The starting design was a 121-residue nanobody directed against a bacterial DNA alkylation repair protein. All structures and binding outcomes described here came from computation, and none was measured. Residues are numbered sequentially along each chain, without an antibody numbering scheme.

Target sequence: MTSPNDVSLVPRIEAELRRRGDPKRAEGAKRYLKSELTFVGADTRTVREAARGVIRELAPLNRAGLLALVDDLWPRGIFELRALAVELLKARCAVLLARDHRLIERLIRDSQTWAFVDFLAIQVAGPLVVRFPDLGTVLDRWAADSDFWVRRAAMLALLLPLRRGAGDFGRFSRYADGMLEEREFFIRKAIGWVLREVAKKRPKLVDAWLAPRIRRASGVTVREAVRYLPPKRREALLAARAGATGSPRRPSHVISRMTPVGS

Starting nanobody: QVQLVESGGGLVQAGGSLRLSCAASGFTFDYNNMAWYRQAPGKEREWVAAIDFDEGSTRYADSVKGRFTISRDNAKNTVYLQMNSLKPEDTAVYYCNVESMELFYDYYQYWGQGTQVTVSA

The nanobody sat on a largely helical surface, and all three of its binding loops touched the target's Tyr32. In CDR1, Asp30 formed salt bridges with the target's Lys189 and Arg227. In CDR2, Phe53 lay against an aromatic patch on the target, flanked by Asp52 and Asp54, which paired with the target's Lys34. CDR3 reached furthest across the surface: Glu99 and Asp106 paired with the target's Arg31 and Arg25, while Met101, Phe104, Tyr105 and Tyr107 supplied packing. This sequence was the first working design, the best so far against which a trial was compared.

## Trial 1: positions 53 and 54

The sequence containing phenylalanine 53 to leucine and aspartate 54 to serine was predicted to bind more loosely. Phe53 had packed against the target's Tyr32, Trp114, Phe185 and Phe186, whereas Leu53 found no lasting contact. Ser54 still touched the target's Phe185 but could not replace the salt bridge to Lys34, and the nanobody shifted. Leucine is hydrophobic but lacks a broad, flat ring, which may matter on an aromatic patch. Either mutation could have caused the decline, and neither was kept.

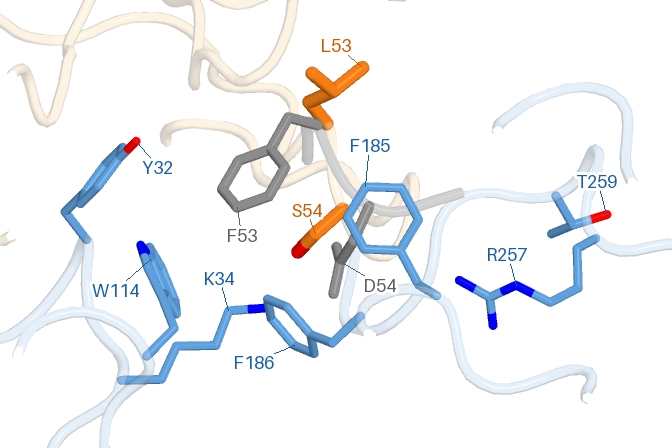
Phenylalanine 53 to leucine and aspartate 54 to serine near the target's Tyr32, Lys34, Trp114, Phe185 and Phe186, with old side chains gray, new ones orange and target residues blue. These views use one predicted model apiece and draw its polar contacts as dashes; a bond that most other predictions lack is treated as absent in the text.

## Trial 2: positions 55 and 101

With glutamate 55 to glutamine and methionine 101 to histidine introduced, predicted affinity fell sharply. The variant could not be placed reliably on the target. Glu55 in CDR2 had made no persistent contact, but Met101 had nestled against the target's Tyr32 and Leu33. A rigid, polar histidine plausibly suited that spot less well than a flexible, greasy methionine, although its effect was not isolated. Both mutations were discarded.

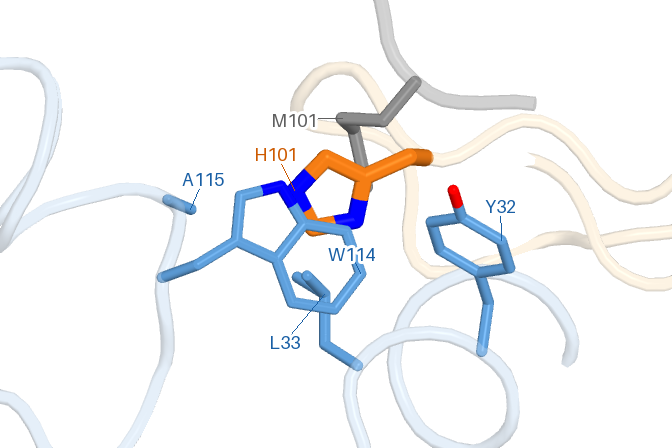
Methionine 101 to histidine, laid onto the earlier pose beside the target's Tyr32, Leu33, Trp114 and Ala115.

## Trial 3: positions 31 and 104

The mutant combining tyrosine 31 to phenylalanine with phenylalanine 104 to glycine looked like a step backward in the predictions. Phe31 preserved the backbone hydrogen bond to the target's Tyr32, and its ring moved from Lys189 to the target's Trp114, Phe185 and Phe186. Phe104 had covered the target's Asp118, Phe119, Ile122 and Gln123, while glycine, with no side chain, only grazed the surface.

The nanobody shifted, gaining a salt bridge from Asp30 to the target's Arg223 but losing the one from Asp106 to Arg25. The missing ring at 104 was a plausible cause of the decline, though the missing hydroxyl at 31 may have contributed. The working design stayed as it was.

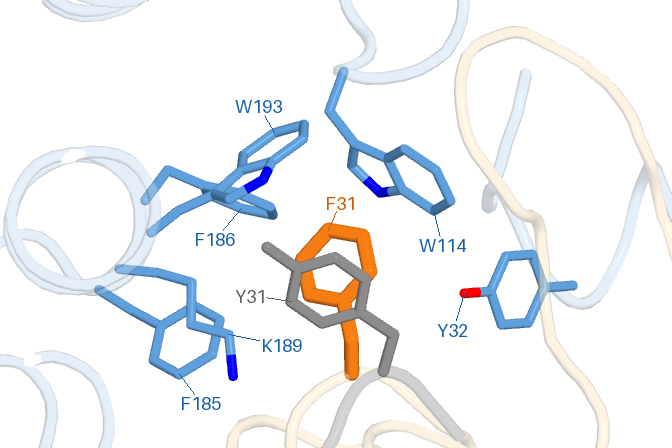
Tyrosine 31 to phenylalanine among the target's Tyr32, Trp114, Phe185, Phe186 and Lys189.

## Trial 4: position 31

Tyrosine 31 to glutamine probably made a much worse binder, judging by the computation. Tyr31 had leaned on the target's Lys189 and hydrogen-bonded to the target's Tyr32 through a backbone contact, but the mutant had no convincing bound position. Glutamine can in principle make the same backbone bond, so the result suggested that the tyrosine side chain itself helped seat CDR1. Tyr31 was retained.

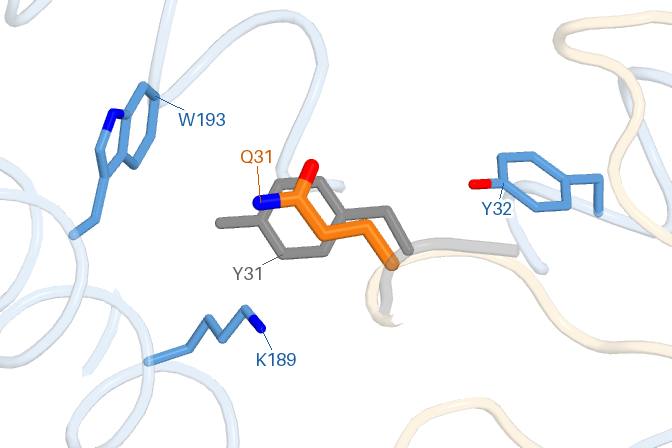
Tyrosine 31 to glutamine, superimposed on the earlier pose near the target's Tyr32, Lys189 and Trp193.

## Trial 5: position 53

The sequence containing phenylalanine 53 to tyrosine bound more loosely in the model. The ring still packed against the target's Tyr32, Phe185 and Phe186, but a hydrogen bond replaced its packing on Trp114. The nanobody moved, and Met101 gained a backbone hydrogen bond to the target's Tyr32.

New hydrogen bonds need not help, because a polar group must give up its partners in water to make them. Taken with the leucine variant, this suggested that the patch preferred a plain, nonpolar ring. Phe53 stayed.

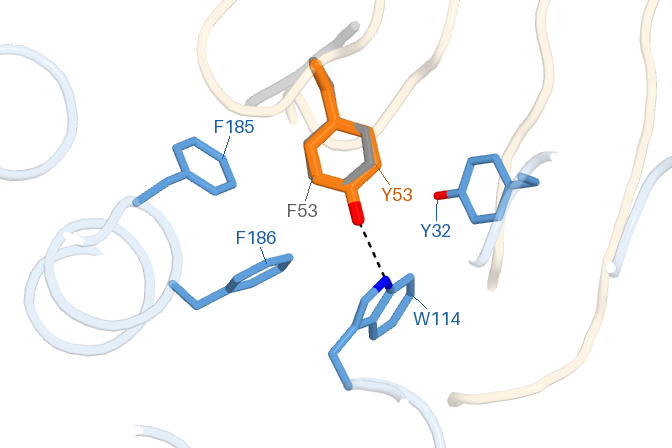
Phenylalanine 53 to tyrosine beside the target's Tyr32, Trp114, Phe185 and Phe186.

## Trial 6: position 33

With asparagine 33 to arginine introduced, computed affinity held roughly steady. Like Asn33, Arg33 packed on the target's Tyr32, and in a shifted pose it added a hydrogen bond to that residue's backbone. It also brought positive charge close to the target's Arg31 and Lys34. The new bond and the repulsion may have offset each other, and the mutation was not adopted.

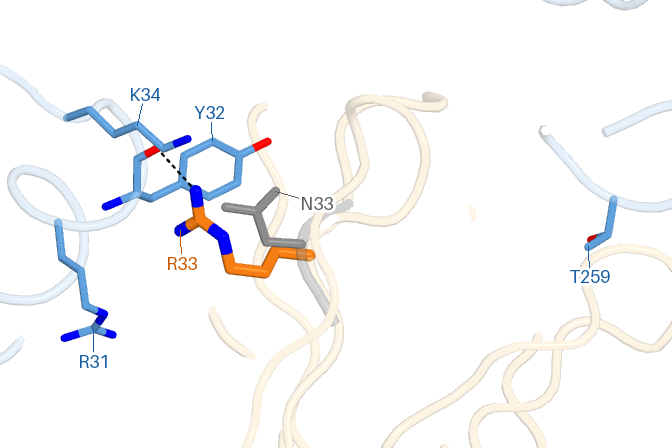
Asparagine 33 to arginine near the target's Arg31, Tyr32 and Lys34.

## Trial 7: positions 57 and 58

The mutant carrying serine 57 to tryptophan and threonine 58 to tryptophan looked like a large predicted setback. Neither original CDR2 residue had touched the target consistently, and no dependable complex emerged for the variant. Lost contacts therefore offered no explanation. Two bulky rings side by side may have disturbed the loop or crowded its approach, and both were dropped.

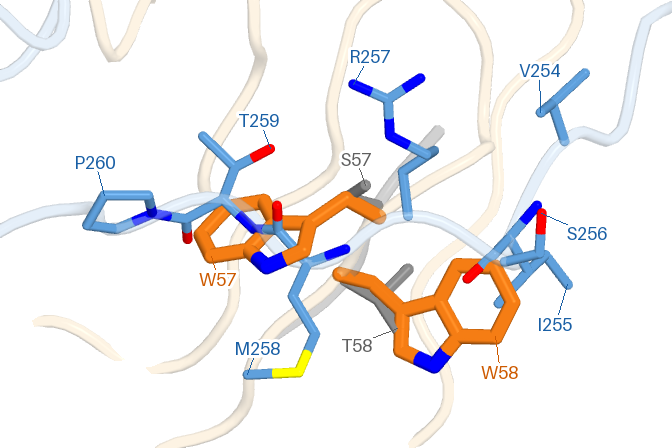
Serine 57 to tryptophan and threonine 58 to tryptophan, overlaid on the earlier pose beside target residues Val254 to Pro260.

## Trial 8: position 99

Glutamate 99 to aspartate probably gave a far weaker binder, according to the prediction. Glu99 had formed a salt bridge with the target's Arg31 while packing on Tyr32, but the mutant's placement was uncertain. Aspartate keeps the charge and is one methylene shorter, so this position appeared to need reach as well as charge. The working design kept its glutamate.

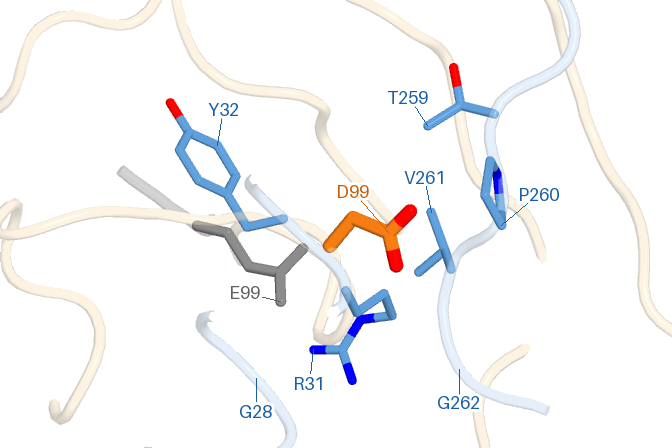
Glutamate 99 to aspartate, placed on the earlier pose near the target's Gly28, Arg31 and Tyr32.

## Trial 9: positions 52 and 55

The sequence containing aspartate 52 to asparagine and glutamate 55 to glutamine was predicted to bind far more loosely. It yielded no trustworthy pose. Both mutations removed negative charge from CDR2, and a neutral amide could not reproduce the salt bridge between Asp52 and the target's Lys34. That loss was a likely explanation, but Gln55 had now appeared in two poor variants and could not be cleared, despite Glu55 having no regular partner. Neither mutation went forward.

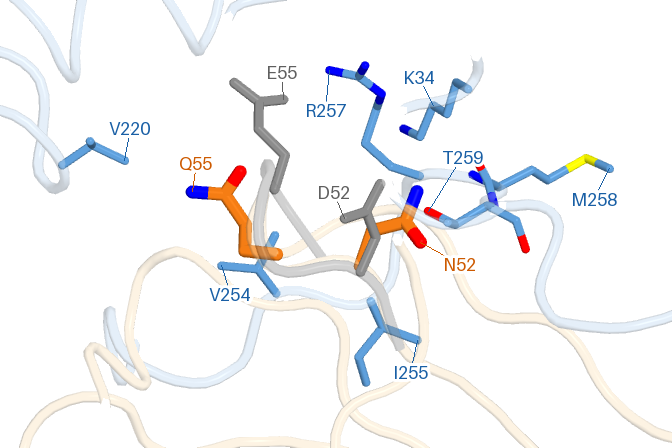
Aspartate 52 to asparagine and glutamate 55 to glutamine, laid onto the earlier pose near the target's Lys34, Arg257 and Thr259.

## Trial 10: positions 55 and 103

With glutamate 55 to aspartate and leucine 103 to proline introduced, predicted affinity rose. Position 55 stayed acidic and still lacked a stable contact. Leu103 had only brushed the target's Arg48, and Pro103 made no lasting contact either. Elsewhere, Asp30 gained packing against the target's Lys189.

Proline restricts backbone motion and may have steadied CDR3 just before Phe104 and Tyr105, but the credit could not be assigned to one mutation. Both entered the working design.

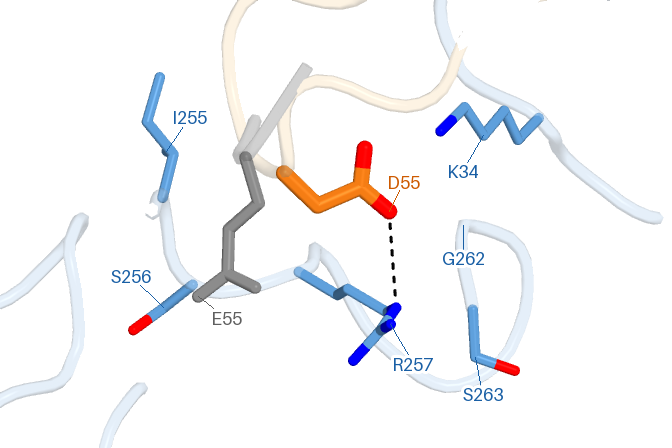
Glutamate 55 to aspartate, with the old binder laid onto the new pose, near the target's Lys34, Ser256 and Arg257.

## Trial 11: positions 32 and 100

The mutant with asparagine 32 to proline and serine 100 to alanine looked like an improvement in the model. Both original residues had made only glancing contact with the target's Tyr32. Ala100 continued to do so, while Pro32 had no consistent contact. The contacts did not explain the gain, though a stiffer CDR1 or a less polar residue at 100 might have helped. Both mutations were carried forward alongside Asp55 and Pro103.

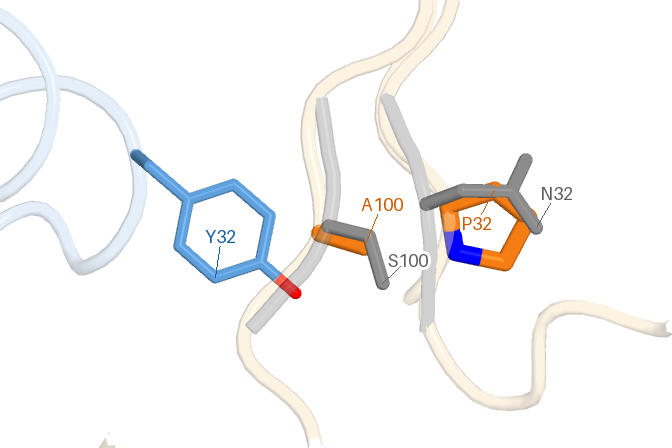
Asparagine 32 to proline and serine 100 to alanine beside the target's Tyr32.

## Trial 12: position 27

Phenylalanine 27 to tyrosine probably made a better binder, as computed. Neither ring engaged the target steadily. The only new interaction brought the nanobody's Arg59 near the target's Lys34, a pairing of like charges that could hardly account for a gain. The added hydroxyl may have acted indirectly, through the shape of CDR1. Tyr27 joined the working design.

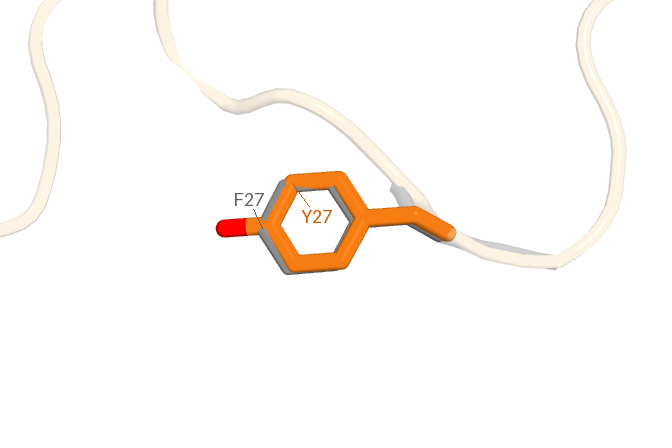
Phenylalanine 27 to tyrosine, with no target residue close enough to be drawn.

## Trial 13: positions 99 and 107

The sequence containing glutamate 99 to leucine and tyrosine 107 to valine was expected to bind much more loosely. Leu99 packed on the target's Gly28 and Tyr32 but gave up the salt bridge to Arg31, which instead hydrogen-bonded to the nanobody's Tyr37. Val107 kept the backbone hydrogen bond to the target's Arg25 and picked up Leu33, yet lost the tyrosine's packing on Arg25 and Gly28. Met101 also exchanged its contact with the target's Phe79 and its backbone bond to Trp114 for packing on Trp114 and Ala115.

Together with the aspartate result, this pointed to a need for a long acidic side chain at 99, although the smaller residue at 107 could have shared the blame. Both mutations were rejected.

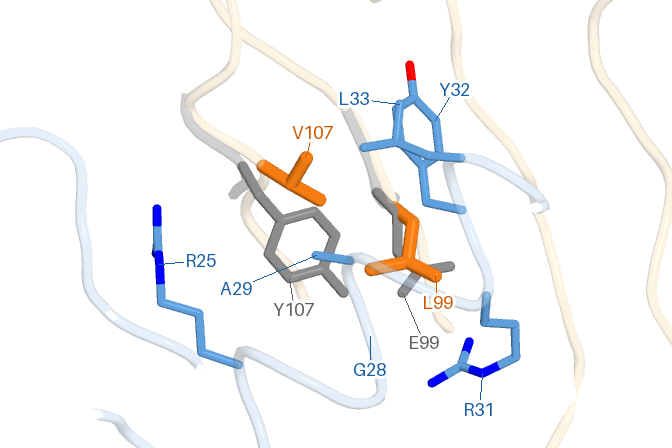
Glutamate 99 to leucine and tyrosine 107 to valine along the target's Arg25, Gly28, Ala29, Arg31, Tyr32 and Leu33.

## Trial 14: positions 31 and 33

With tyrosine 31 to tryptophan and asparagine 33 to isoleucine introduced, modelled affinity fell steeply. In the working design, Tyr31 by now packed on the target's Trp114, Phe185, Phe186 and Lys189 and hydrogen-bonded to Arg152. Trp31 kept the backbone bond to the target's Tyr32 but lost Trp114, Phe186 and Arg152. Ile33 packed on that same tyrosine, as asparagine had.

The nanobody shifted, and although Asp30 regained a salt bridge with the target's Arg227, Phe53 came away from the target's Tyr32, Trp114 and Phe185. The larger ring may have displaced Phe53, but isoleucine was never tested alone. The working design was left unchanged.

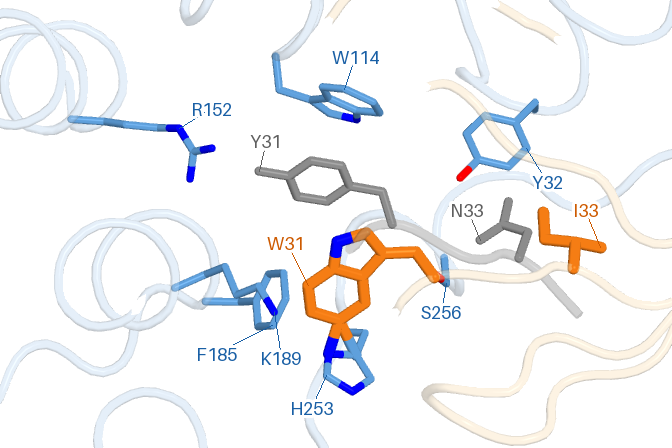
Tyrosine 31 to tryptophan and asparagine 33 to isoleucine near the target's Tyr32, Trp114, Arg152, Phe185 and Lys189.

## The resulting design

The best design overall came from trial 12 and carried Tyr27, Pro32, Asp55, Ala100 and Pro103. It was predicted to bind far better than the start, with a confidently modelled interface.

Final nanobody: QVQLVESGGGLVQAGGSLRLSCAASGYTFDYPNMAWYRQAPGKEREWVAAIDFDDGSTRYADSVKGRFTISRDNAKNTVYLQMNSLKPEDTAVYYCNVEAMEPFYDYYQYWGQGTQVTVSA

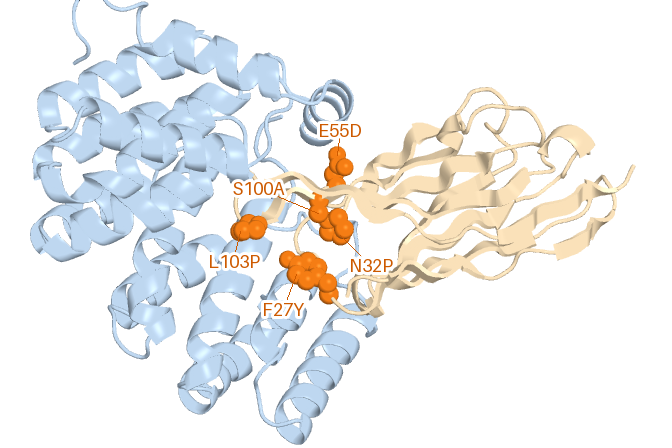
The whole final complex, with the target pale blue, the binder pale orange and the side chains that differ from the start as orange spheres.

## What this target wants

The predictions favored keeping the nanobody's Tyr31 and Phe53 against the aromatic patch of the target's Trp114, Phe185 and Phe186, with Phe53 and a flexible, nonpolar Met101 packed on the target's Tyr32. In CDR3, the favored design laid Phe104 over the target's Phe119 and Ile122, and Tyr107 along the helix bearing Arg25. Its Tyr105, never varied, packed near the target's Phe79 and hydrogen-bonded to Glu87.

The basic surroundings suited acidic binder residues: Glu99, at its full length, for Arg31, and Asp52 for Lys34, along with the untested Asp30 for Lys189 and Arg196, and Asp106 for Arg25.

The predictions argued against resizing the central rings, adding a hydroxyl at 53, shortening or neutralizing the acids that form salt bridges, or placing tryptophans at both 57 and 58, though several of these changes were tried only in pairs. They favored preserving the main contacts and refining nearby positions that scarcely touched the target, with conservative substitutions and loop prolines.